# Interface mutations in a nanobody designed against exodeoxyribonuclease III

Target, exodeoxyribonuclease III from Pseudomonadota: MKLATWNVNSLTVRIGQVEDWIKKSQPDLLLLQETKQENIKFPHEAISALGYHAIHNGQKTYNGVAIISKYELFDIQNNIPDFEDEQKRLIAATINTDYGKIRIVCVYVPNGQSVDSEKYHYKLDWLKHFTLWLKNEMVSFPDIIIAGDFNIAPQDIDCHDPEAWKNNILVSPKEREAFQKIIDLGLSDNFRVINPSEIQYSWWDYRMAGFRRNLGMRIDHILTNNNITDKTTNSVIDKEPRKSERPSDHTPVIIEF

Starting nanobody, numbered sequentially along the chain: QVQLVESGGGVVQPGRSLRLSCAASGFTFSDYRMGWYRQAPGKQRELVARISADGSKPNYADSVKGRFTISRDNSKNTMYLQMNSLKPEDTAVYYCAATPRDGGSLGYRYWGQGTQVTVSS

Predicted starting complex, target first:
Amino acid sequence: MKLATWNVNSLTVRIGQVEDWIKKSQPDLLLLQETKQENIKFPHEAISALGYHAIHNGQKTYNGVAIISKYELFDIQNNIPDFEDEQKRLIAATINTDYGKIRIVCVYVPNGQSVDSEKYHYKLDWLKHFTLWLKNEMVSFPDIIIAGDFNIAPQDIDCHDPEAWKNNILVSPKEREAFQKIIDLGLSDNFRVINPSEIQYSWWDYRMAGFRRNLGMRIDHILTNNNITDKTTNSVIDKEPRKSERPSDHTPVIIEF
Amino acid sequence: QVQLVESGGGVVQPGRSLRLSCAASGFTFSDYRMGWYRQAPGKQRELVARISADGSKPNYADSVKGRFTISRDNSKNTMYLQMNSLKPEDTAVYYCAATPRDGGSLGYRYWGQGTQVTVSS
């Protein structure tokens, strides 16, 4: 199976690039973040014309998450239960495959702005509630994939200049500790399992020719339970969409299992 | 003290075979996911093969499928890589890697020192 995650930084702007990518890559699942659309505006007809099902949890202007799937989607969950939050940052569903049920969780973790800001504290609180919910989810769904924009570079190899970024947003100790607590539930970072020493990024700032200069961070991840990690044969970052005329600042991240 | 010790590397002609072994100590071997990785000069370390803790789920990089076989003997705390039909592009340092099956990972936690495999005519 092929699953990808992609922060598209507005689906209104990038629907054509998404369609082209789906046609070329032929994923079984594509998880989107920053759709920046309310649910009624989501392009269900365009996605259906490609032969896919889709669910969306979105809002006007900001945030928004979607699951695009060749499989029918069941047991849909919008947002973190028991966490009163207006921001549309999580959608989950279950697929039935020939090999069993798989729980799919799409996330857009808060960026956090800067260390010790109000948004940083919101990010850490969001991650705490997410981790508590996910622990229970993993009891109910032993085969599970969590993918999306985590806005955290887990290790220094995932940052282009770890000394310059030390203690800053995306790499701060509390963010990395929160990410580690998710991993400690029994999940694996498949890009790093498959590629232990590869230096690759999933996000580059638009400013200062960041992409051309390769001044990036790996902040988009696909995490899997033990069984799916054992089946994983490939994990790649597809940088071709970042070369488009009006690209997202993120690029697709792909797992094959 | 966790230790992974590779052996069986050497110089061989193309088309020949080698068998690598990884002897493990300092942990409960049957609780650990294992893998073989390799690094050629000037290249990044790449996956060769992985095997589940109970040995039931082998996985291979496309470049070695059909030629290499990964296995493990949990009674001997040893993992193996049978390398058949060796090619010059298989020349690399081969590393044994281990990580706990339970408790998640950001990659493999423990690595051996490596064993050199050289395939040349």
């Amino acid at each position: 199976m092929k699953l990808a995650t992609w922060n598209v930084n507005s689906l209104t702007v990038r629907i054509g690039q998404v369609e082209d990518w789906i046609k070329k890559s032929q994923p079984d699942l594509l998880l989107l973040q920053e759709t920046k659309q309310e649910n009624i505006k989501f392009p269900h007809e365009a996605i259906s014309a490609l032969g896919y099902h889709a669910i969306h949890n979105g809002q006007k202007t900001y945030n928004g998450v979607a699951i695009i799937s060749k499989y029918e989607l069941f047991d849909i969950q919008n947002n973190i239960p028991d966490f009163e939050d207006e921001q549309k940052r999580l959608i989950a569903a279950t697929i039935n495959t020939d090999y069993g049920k798989i729980r799919i969780v799409c996330v857009y973790v808060p960026n956090g702005q800067s260390v010790d800001s109000e948004k940083y504290h919101y990010k850490l609180d969001w991650l705490k509630h997410f981790t508590l919910w996910l622990k229970n989810e993993m009891v109910s769904f032993p085969d599970i994939i969590i993918a999306g924009d985590f806005n955290i570079a887990p290790q220094d190899i995932d940052c282009h200049d770890p000394e310059a970024w030390k203690n800053n947003i995306l790499v701060s100790p509390k963010e990395r500790e929160a990410f580690q607590k998710i991993i400690d539930l029994g999940l694996s970072d498949n890009f790093r399992v498959i590629n232990p020493s590869e230096i690759q990024y999933s996000w580059w700032d638009y400013r200062m020719a960041g992409f051309r200069r390769n001044l990036g961070m790996r902040i988009d991840h696909i995490l899997t339970n033990n069984n799916i990690t054992d089946k994983t044969t490939n994990s790649v970052i597809d940088k071709e969409p970042r070369k488009s005329e009006r690209p997202s600042d993120h690029t697709p991240v792909i797992i094959e299992f | 003290q966790v230790q992974l010790v590779e052996s069986g590397g050497g110089v061989v002609q193309p088309g020949r075979s080698l068998r690598l072994s990884c002897a493990a100590s300092g942990f409960t071997f049957s609780d650990y996911r294992m893998g073989w990785y390799r690094q050629a000069p000037g290249k990044q370390r790449e996956l060769v093969a992985r095997i589940s803790a109970d040995g039931s789920k082998p996985n291979y990089a496309d470049s070695v499928k059909g030629r290499f076989t990964i296995s493990r003997d949990n009674s001997k705390n040893t993992m193996y890589l049978q390398m058949n039909s060796l090619k010059p592009e298989d020349t690399a340092v081969y590393y044994c890697a281990a990580t706990p099956r339970d408790g998640g990972s950001l990659g493999y936690r423990y690595w051996g020192q490596g064993t050199q495999v050289t395939v040349s005519s």

All structures and binding outcomes described here were predicted in silico, and none was measured.

(1) N59P, in CDR2 of the nanobody, left predicted binding essentially unchanged, and the starting design remained the incumbent. N59 had hydrogen-bonded to the backbone of target D230 and rested against target T233. Proline, which cannot donate a hydrogen bond, kept only the T233 contact, suggesting that the bond contributed little.

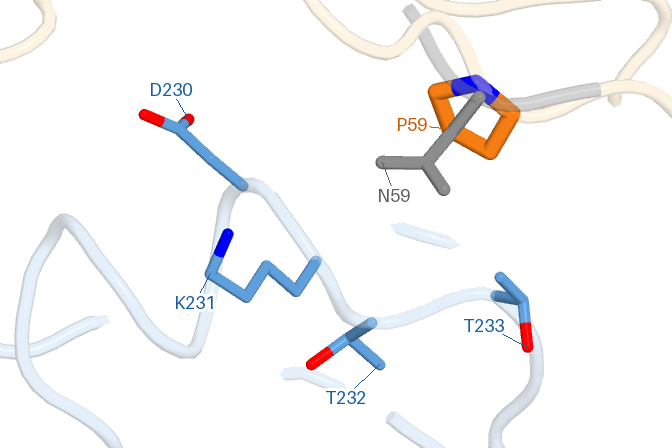
N59P beside target D230, K231, T232 and T233, with the old side chain in gray, the new one in orange and target residues in blue. Only one of the repeated predictions is pictured each time, with dashes for its possible hydrogen bonds; the description keeps to bonds found in a majority of the models.

(2) R50W, also in CDR2, was predicted to weaken binding severely. R50 had lain against target V193 and hydrogen-bonded to the target backbone at T229 and T232. The mutant could not be placed reliably, so its contacts were unknown, but a rigid indole probably could not replace the reach and multiple donors of arginine.

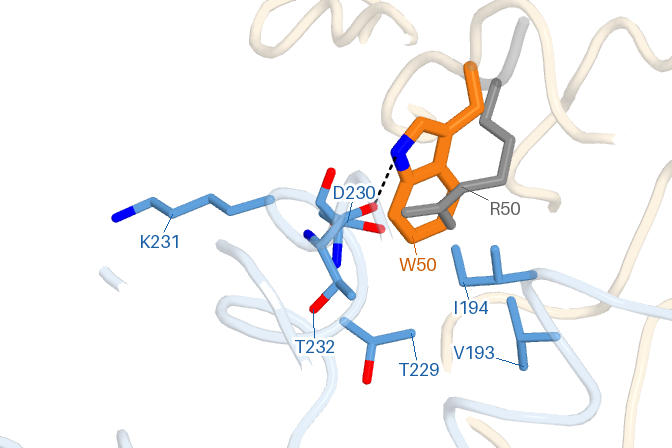
R50W with target V193, I194 and T229 to T232.

(3) R101G, in CDR3, was predicted to improve binding, and this design became the incumbent. R101 had packed against target N226, bonded to it through the backbone and also bonded to target N227, whereas glycine only grazed N226. Elsewhere, nanobody Q44 gained a hydrogen bond to target S197, and nanobody S105 a backbone bond to target S188. Nanobody R33 lost its packing against target T229, and nanobody D102 its bond to N226. The flexibility of glycine may have let the loop settle more favorably.

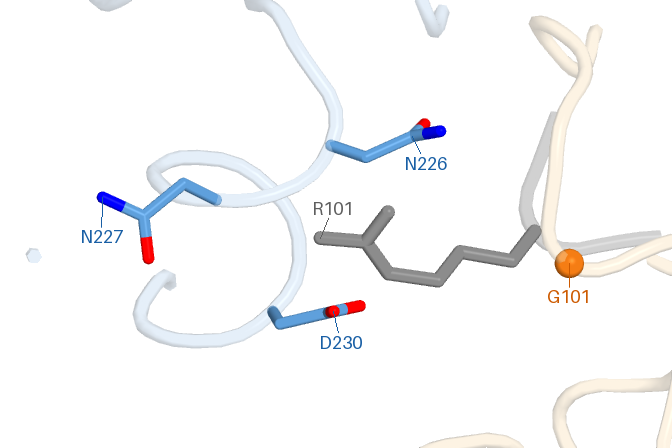
R101G with target N226, N227 and D230.

(4) The predicted effect of R50K/L106V was negative. K50 preserved the bonds to the target backbone at T229 and T232 and added packing against D230, while nanobody N59 gained contact with target T233. In CDR3, L106 had nestled against target Q155, F179 and I183. Valine touched Q155, I183 and D189, but lost F179 and a backbone bond to Q155. It may have been too short for this partly hydrophobic patch, although its effect could not be separated from that of R50K.

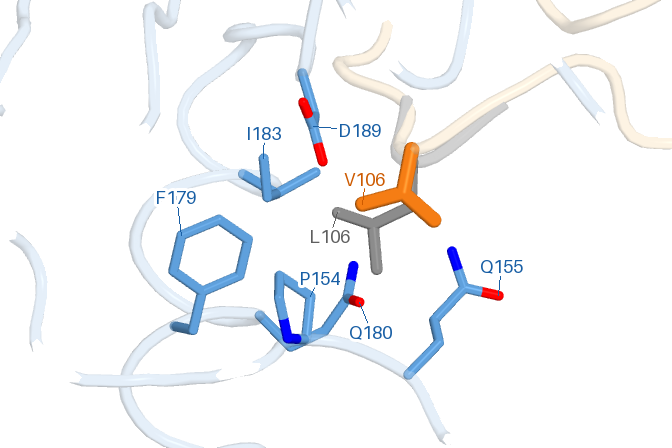
L106V among target P154, Q155, F179, Q180, I183 and D189.

(5) With R50L/G104D, predicted binding was greatly reduced, and no dependable binding mode emerged. A leucine side chain could not supply the bonds from R50 to target T229 and T232. Aspartate added bulk and charge where G104, in CDR3, had skimmed target I183 and G186 to S188. Either mutation could have been responsible.

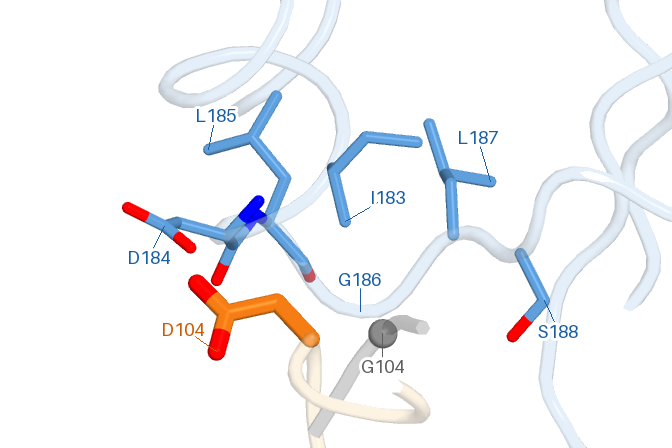
G104D, with the variant laid onto the earlier design's pose, beside target I183 to S188.

(6) G107K, in CDR3, was predicted to be strongly deleterious. Glycine had made only glancing contact with target R192 and V193, and the position of the mutant on the target was uncertain. A long cationic side chain may have been crowded here or repelled by R192, or the loop may have needed a conformation that favors glycine.

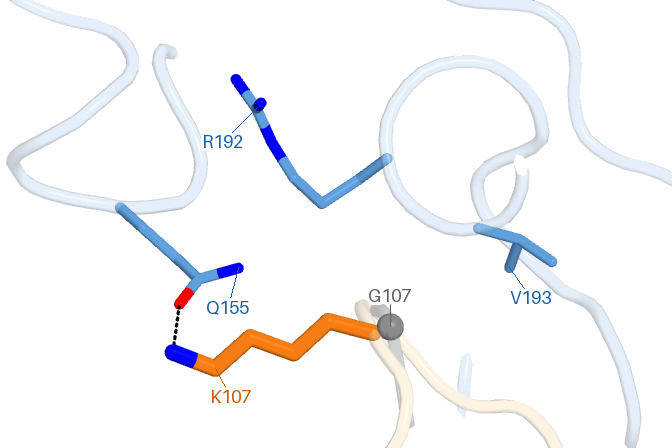
G107K with target Q155, R192 and V193.

(7) R33T/S105N had a large negative predicted effect and yielded no trustworthy complex. R33, in CDR1, had formed a salt bridge with target D230 and a hydrogen bond to target N226. S105, in CDR3, had paired backbone to backbone with target L187 and D189 and also bonded to S188. Threonine could not retain the salt bridge, and asparagine may have disturbed the pairing, but their separate costs were unresolved.

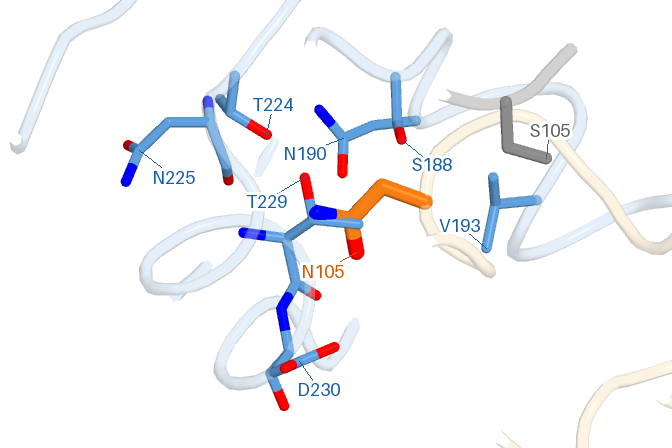
S105N, with the variant laid onto the earlier design's pose, and target residues including S188, N190 and V193.

(8) R50F/N59K was predicted to impair binding greatly, and its orientation on the target was poorly defined. Phenylalanine lacked the donors with which R50 had engaged the target backbone, while N59 had only brushed target D230 to T233 in the incumbent. Design 2 made R50F the likelier cause, although the new lysine near target K231 may also have been unfavorable.

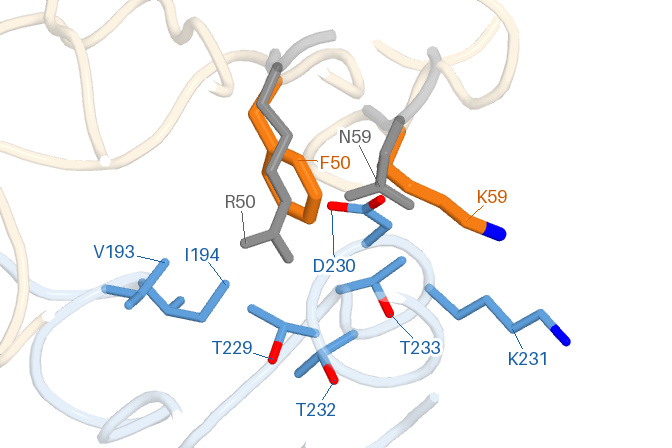
R50F/N59K with target V193, I194 and T229 to T233.

(9) K57I/D102K was predicted to strengthen binding, and both mutations joined R101G in the incumbent. In CDR2, K57 had scarcely reached target N227, whereas isoleucine packed against target D230 and K231, presumably on their aliphatic portions. CDR3 position 102 stayed in marginal contact with target N226. Nanobody R33, R50 and S52 gained packing against target T229, I194 and D230, respectively, while framework Q44 lost its bond to target S197 and R45 its packing on target P196. Closer seating of CDR2 was a plausible explanation, but the charge reversal at 102 may also have contributed.

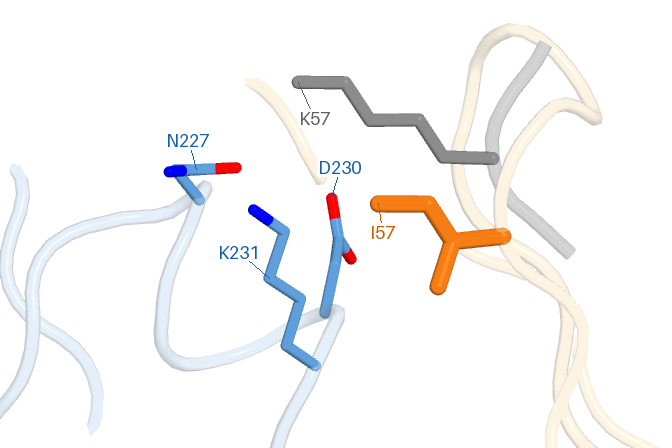
K57I with target N227, D230 and K231.

(10) G101F reduced predicted binding. Phenylalanine retained the backbone bond that G101 now made to target N226 and added packing against that residue, so the contacts did not explain the result. Together with design 3, it suggested that flexibility or small size mattered more here than additional contact.

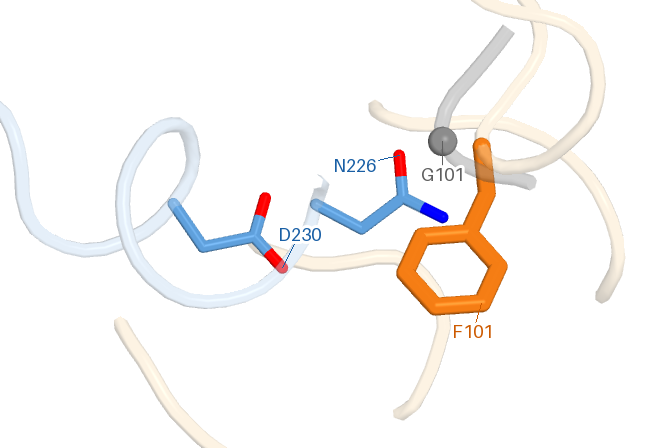
G101F with target N226 and D230.

(11) For G104S/G107M, the predicted effect was strongly negative. Both glycines had touched the target only lightly. S104 now packed against target I183 and bonded to D184, and M107 lay against target Q155 and R192, but the intervening nanobody L106 lost its backbone bond to Q155. The new side chains may have gained their contacts by distorting the loop.

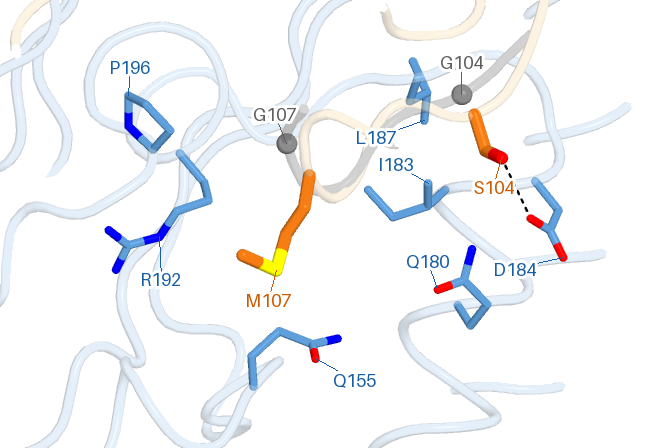
G104S/G107M with target residues including Q155, I183, D184 and R192.

(12) R50K/G104A was predicted to weaken binding substantially. K50 bonded to the target backbone at T229, D230 and T232 but lacked the packing of arginine against I194. A104 gained packing against target I183 and D184, and nanobody R33 lost its bond to target N226. These modest shifts did not readily account for so large an effect, which implied that at least one of the two positions was intolerant even of conservative replacement.

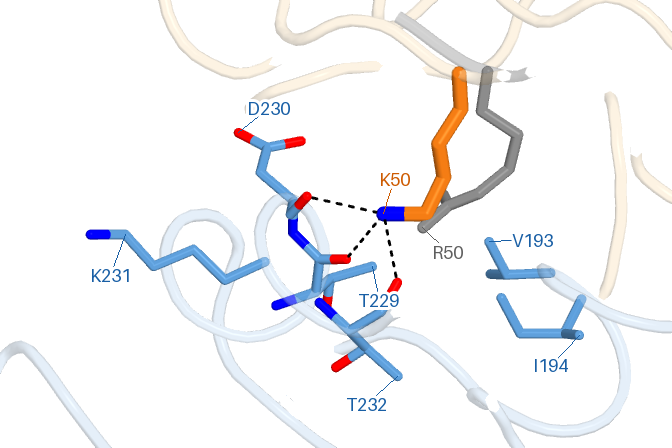
R50K with target V193, I194 and T229 to T232.

(13) R33Y/R50Y was predicted to be highly deleterious, and no reliable arrangement of the complex was obtained. Tyrosine could not reproduce the salt bridge from R33 to target D230, and its hydroxyl was probably a poor substitute for the guanidinium of R50 at the target backbone. Neither mutation was tested alone.

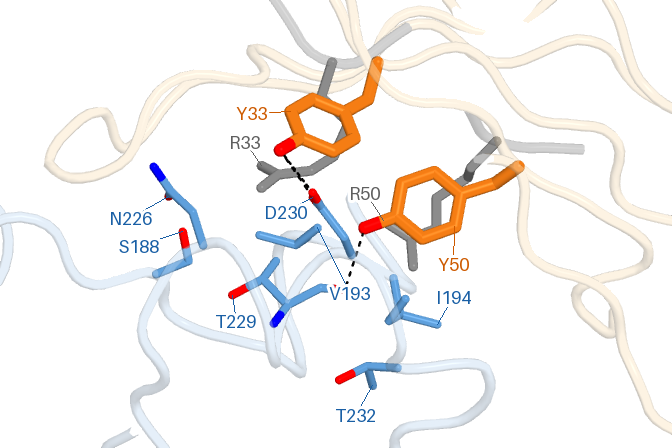
R33Y/R50Y with target residues including I194, N226, T229, D230 and T232.

(14) With G104E/Y108D, predicted binding was sharply reduced. In place of the light contacts of glycine, E104 made a backbone bond to target Q180. In CDR3, Y108 had covered target V193 and P196, whereas aspartate found no stable partner. Nanobody R109 gained packing against target R192 and P196, but nanobody S105 lost its pairing with target L187 and D189, and I57 its contact with target K231. The acidic pair appeared to have displaced the loop while removing a ring suited to a nonpolar surface.

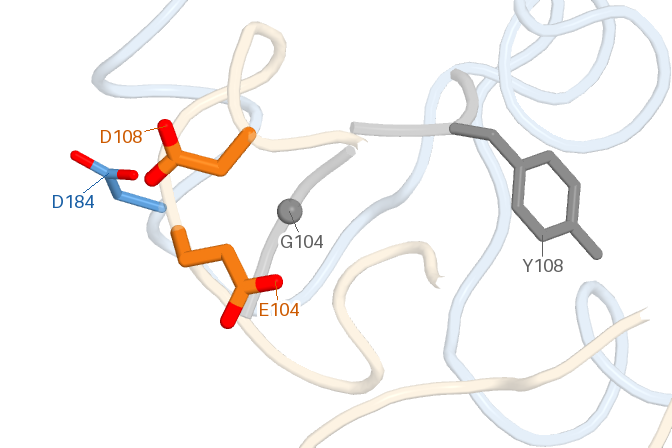
G104E/Y108D, with the old binder laid onto the new pose, and target D184.

(15) I57Y/K102P was predicted to impair binding. Tyrosine lay against target D230 and K231 as isoleucine had, and proline, like lysine, only skirted target N226, now also brushing G186. Nanobody G101, however, lost its backbone bond to N226. The adjacent proline may have constrained the loop, although a cost from the bulkier tyrosine could not be excluded.

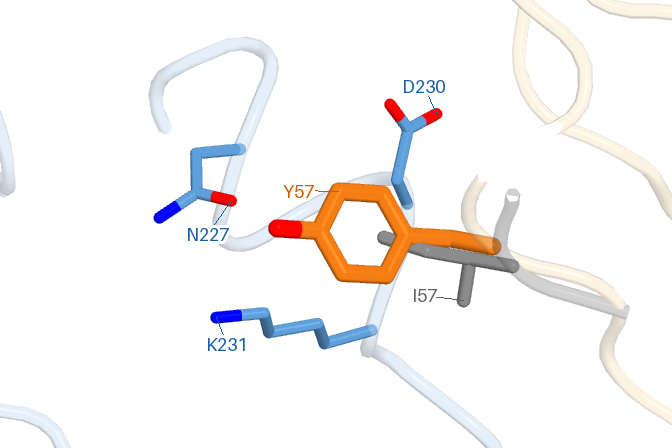
I57Y with target N227, D230 and K231.

(16) S105Q had a negative predicted effect. The backbone bonds from serine to target L187, S188 and D189 gave way to faint contacts with these residues, I183 and V193. Nanobody L106 also lost its bond to target Q155, although framework R45 gained a backbone bond to target S197. The longer side chain probably kept the two backbones too far apart to pair.

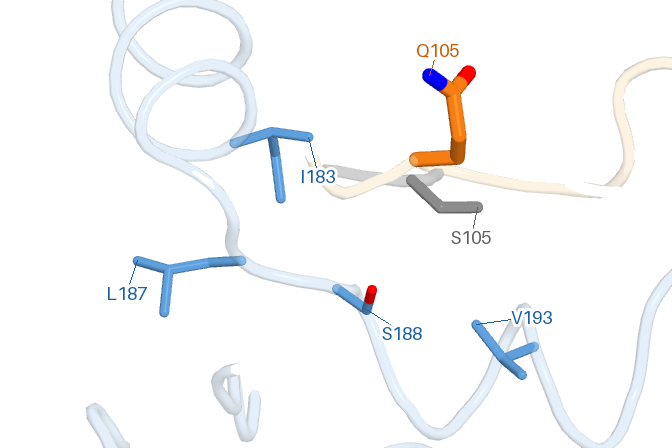
S105Q with target I183, L187, S188 and V193.

(17) G101K/S105A was predicted to weaken binding. K101 kept the backbone bond to target N226, and A105 kept those to target L187, S188 and D189, consistent with a small residue permitting the pairing. Framework R45 gained a backbone bond to target S197, and L47 gained packing against target I194. The contacts offered no explanation, though the loss of G101 fitted the pattern of designs 3 and 10.

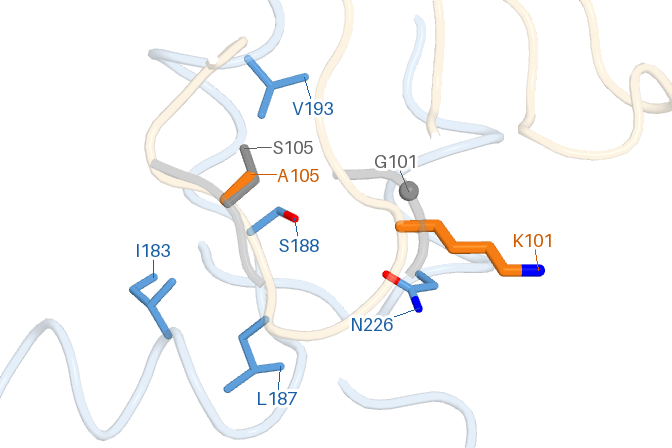
G101K/S105A with target I183, L187, S188, V193 and N226.

The best design overall was design 9, carrying K57I/R101G/D102K. Its predicted binding was greatly improved over that of the starting nanobody, and its interface was modelled with moderate confidence.

Final sequence: QVQLVESGGGVVQPGRSLRLSCAASGFTFSDYRMGWYRQAPGKQRELVARISADGSIPNYADSVKGRFTISRDNSKNTMYLQMNSLKPEDTAVYYCAATPGKGGSLGYRYWGQGTQVTVSS

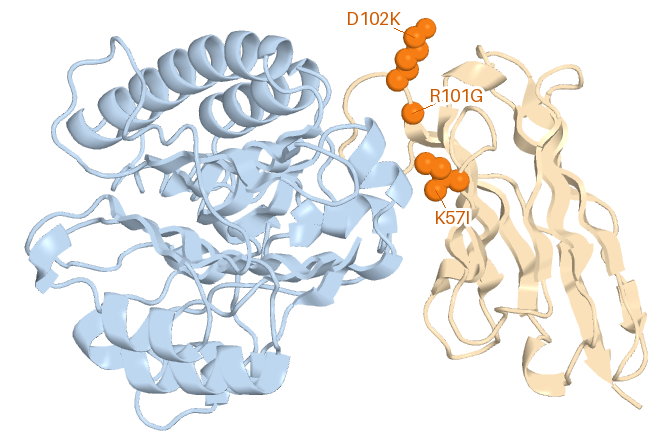
The whole final complex, with the target in pale blue, the nanobody in pale orange and the side chains that differ from the start as orange spheres.

Around target N226 to T232, the predictions favored a binder with arginine at 33, to form a salt bridge with target D230, and arginine at 50, to bond to the target backbone at T229 and T232. Every design that replaced either had weaker predicted binding, although only R50W was tested alone. Isoleucine at 57, packed against target D230 and K231, was favored jointly with lysine at 102, while position 59 tolerated proline in the starting design.

In CDR3, the predictions favored a small residue such as serine at 105, allowing backbone pairing with target L187 and D189, and leucine at 106 to reach target F179 and I183. The aromatic rings of nanobody Y108 and framework Y37 and W111 covered target P196, with Y108 extending over V193. Glycine was preferred at 101 and 107, and probably at 104, which was only mutated alongside other positions. The changes to avoid, on these predictions, were removing either arginine, enlarging the small CDR3 residues, even where this added contacts, and probably shortening L106 or making position 108 acidic.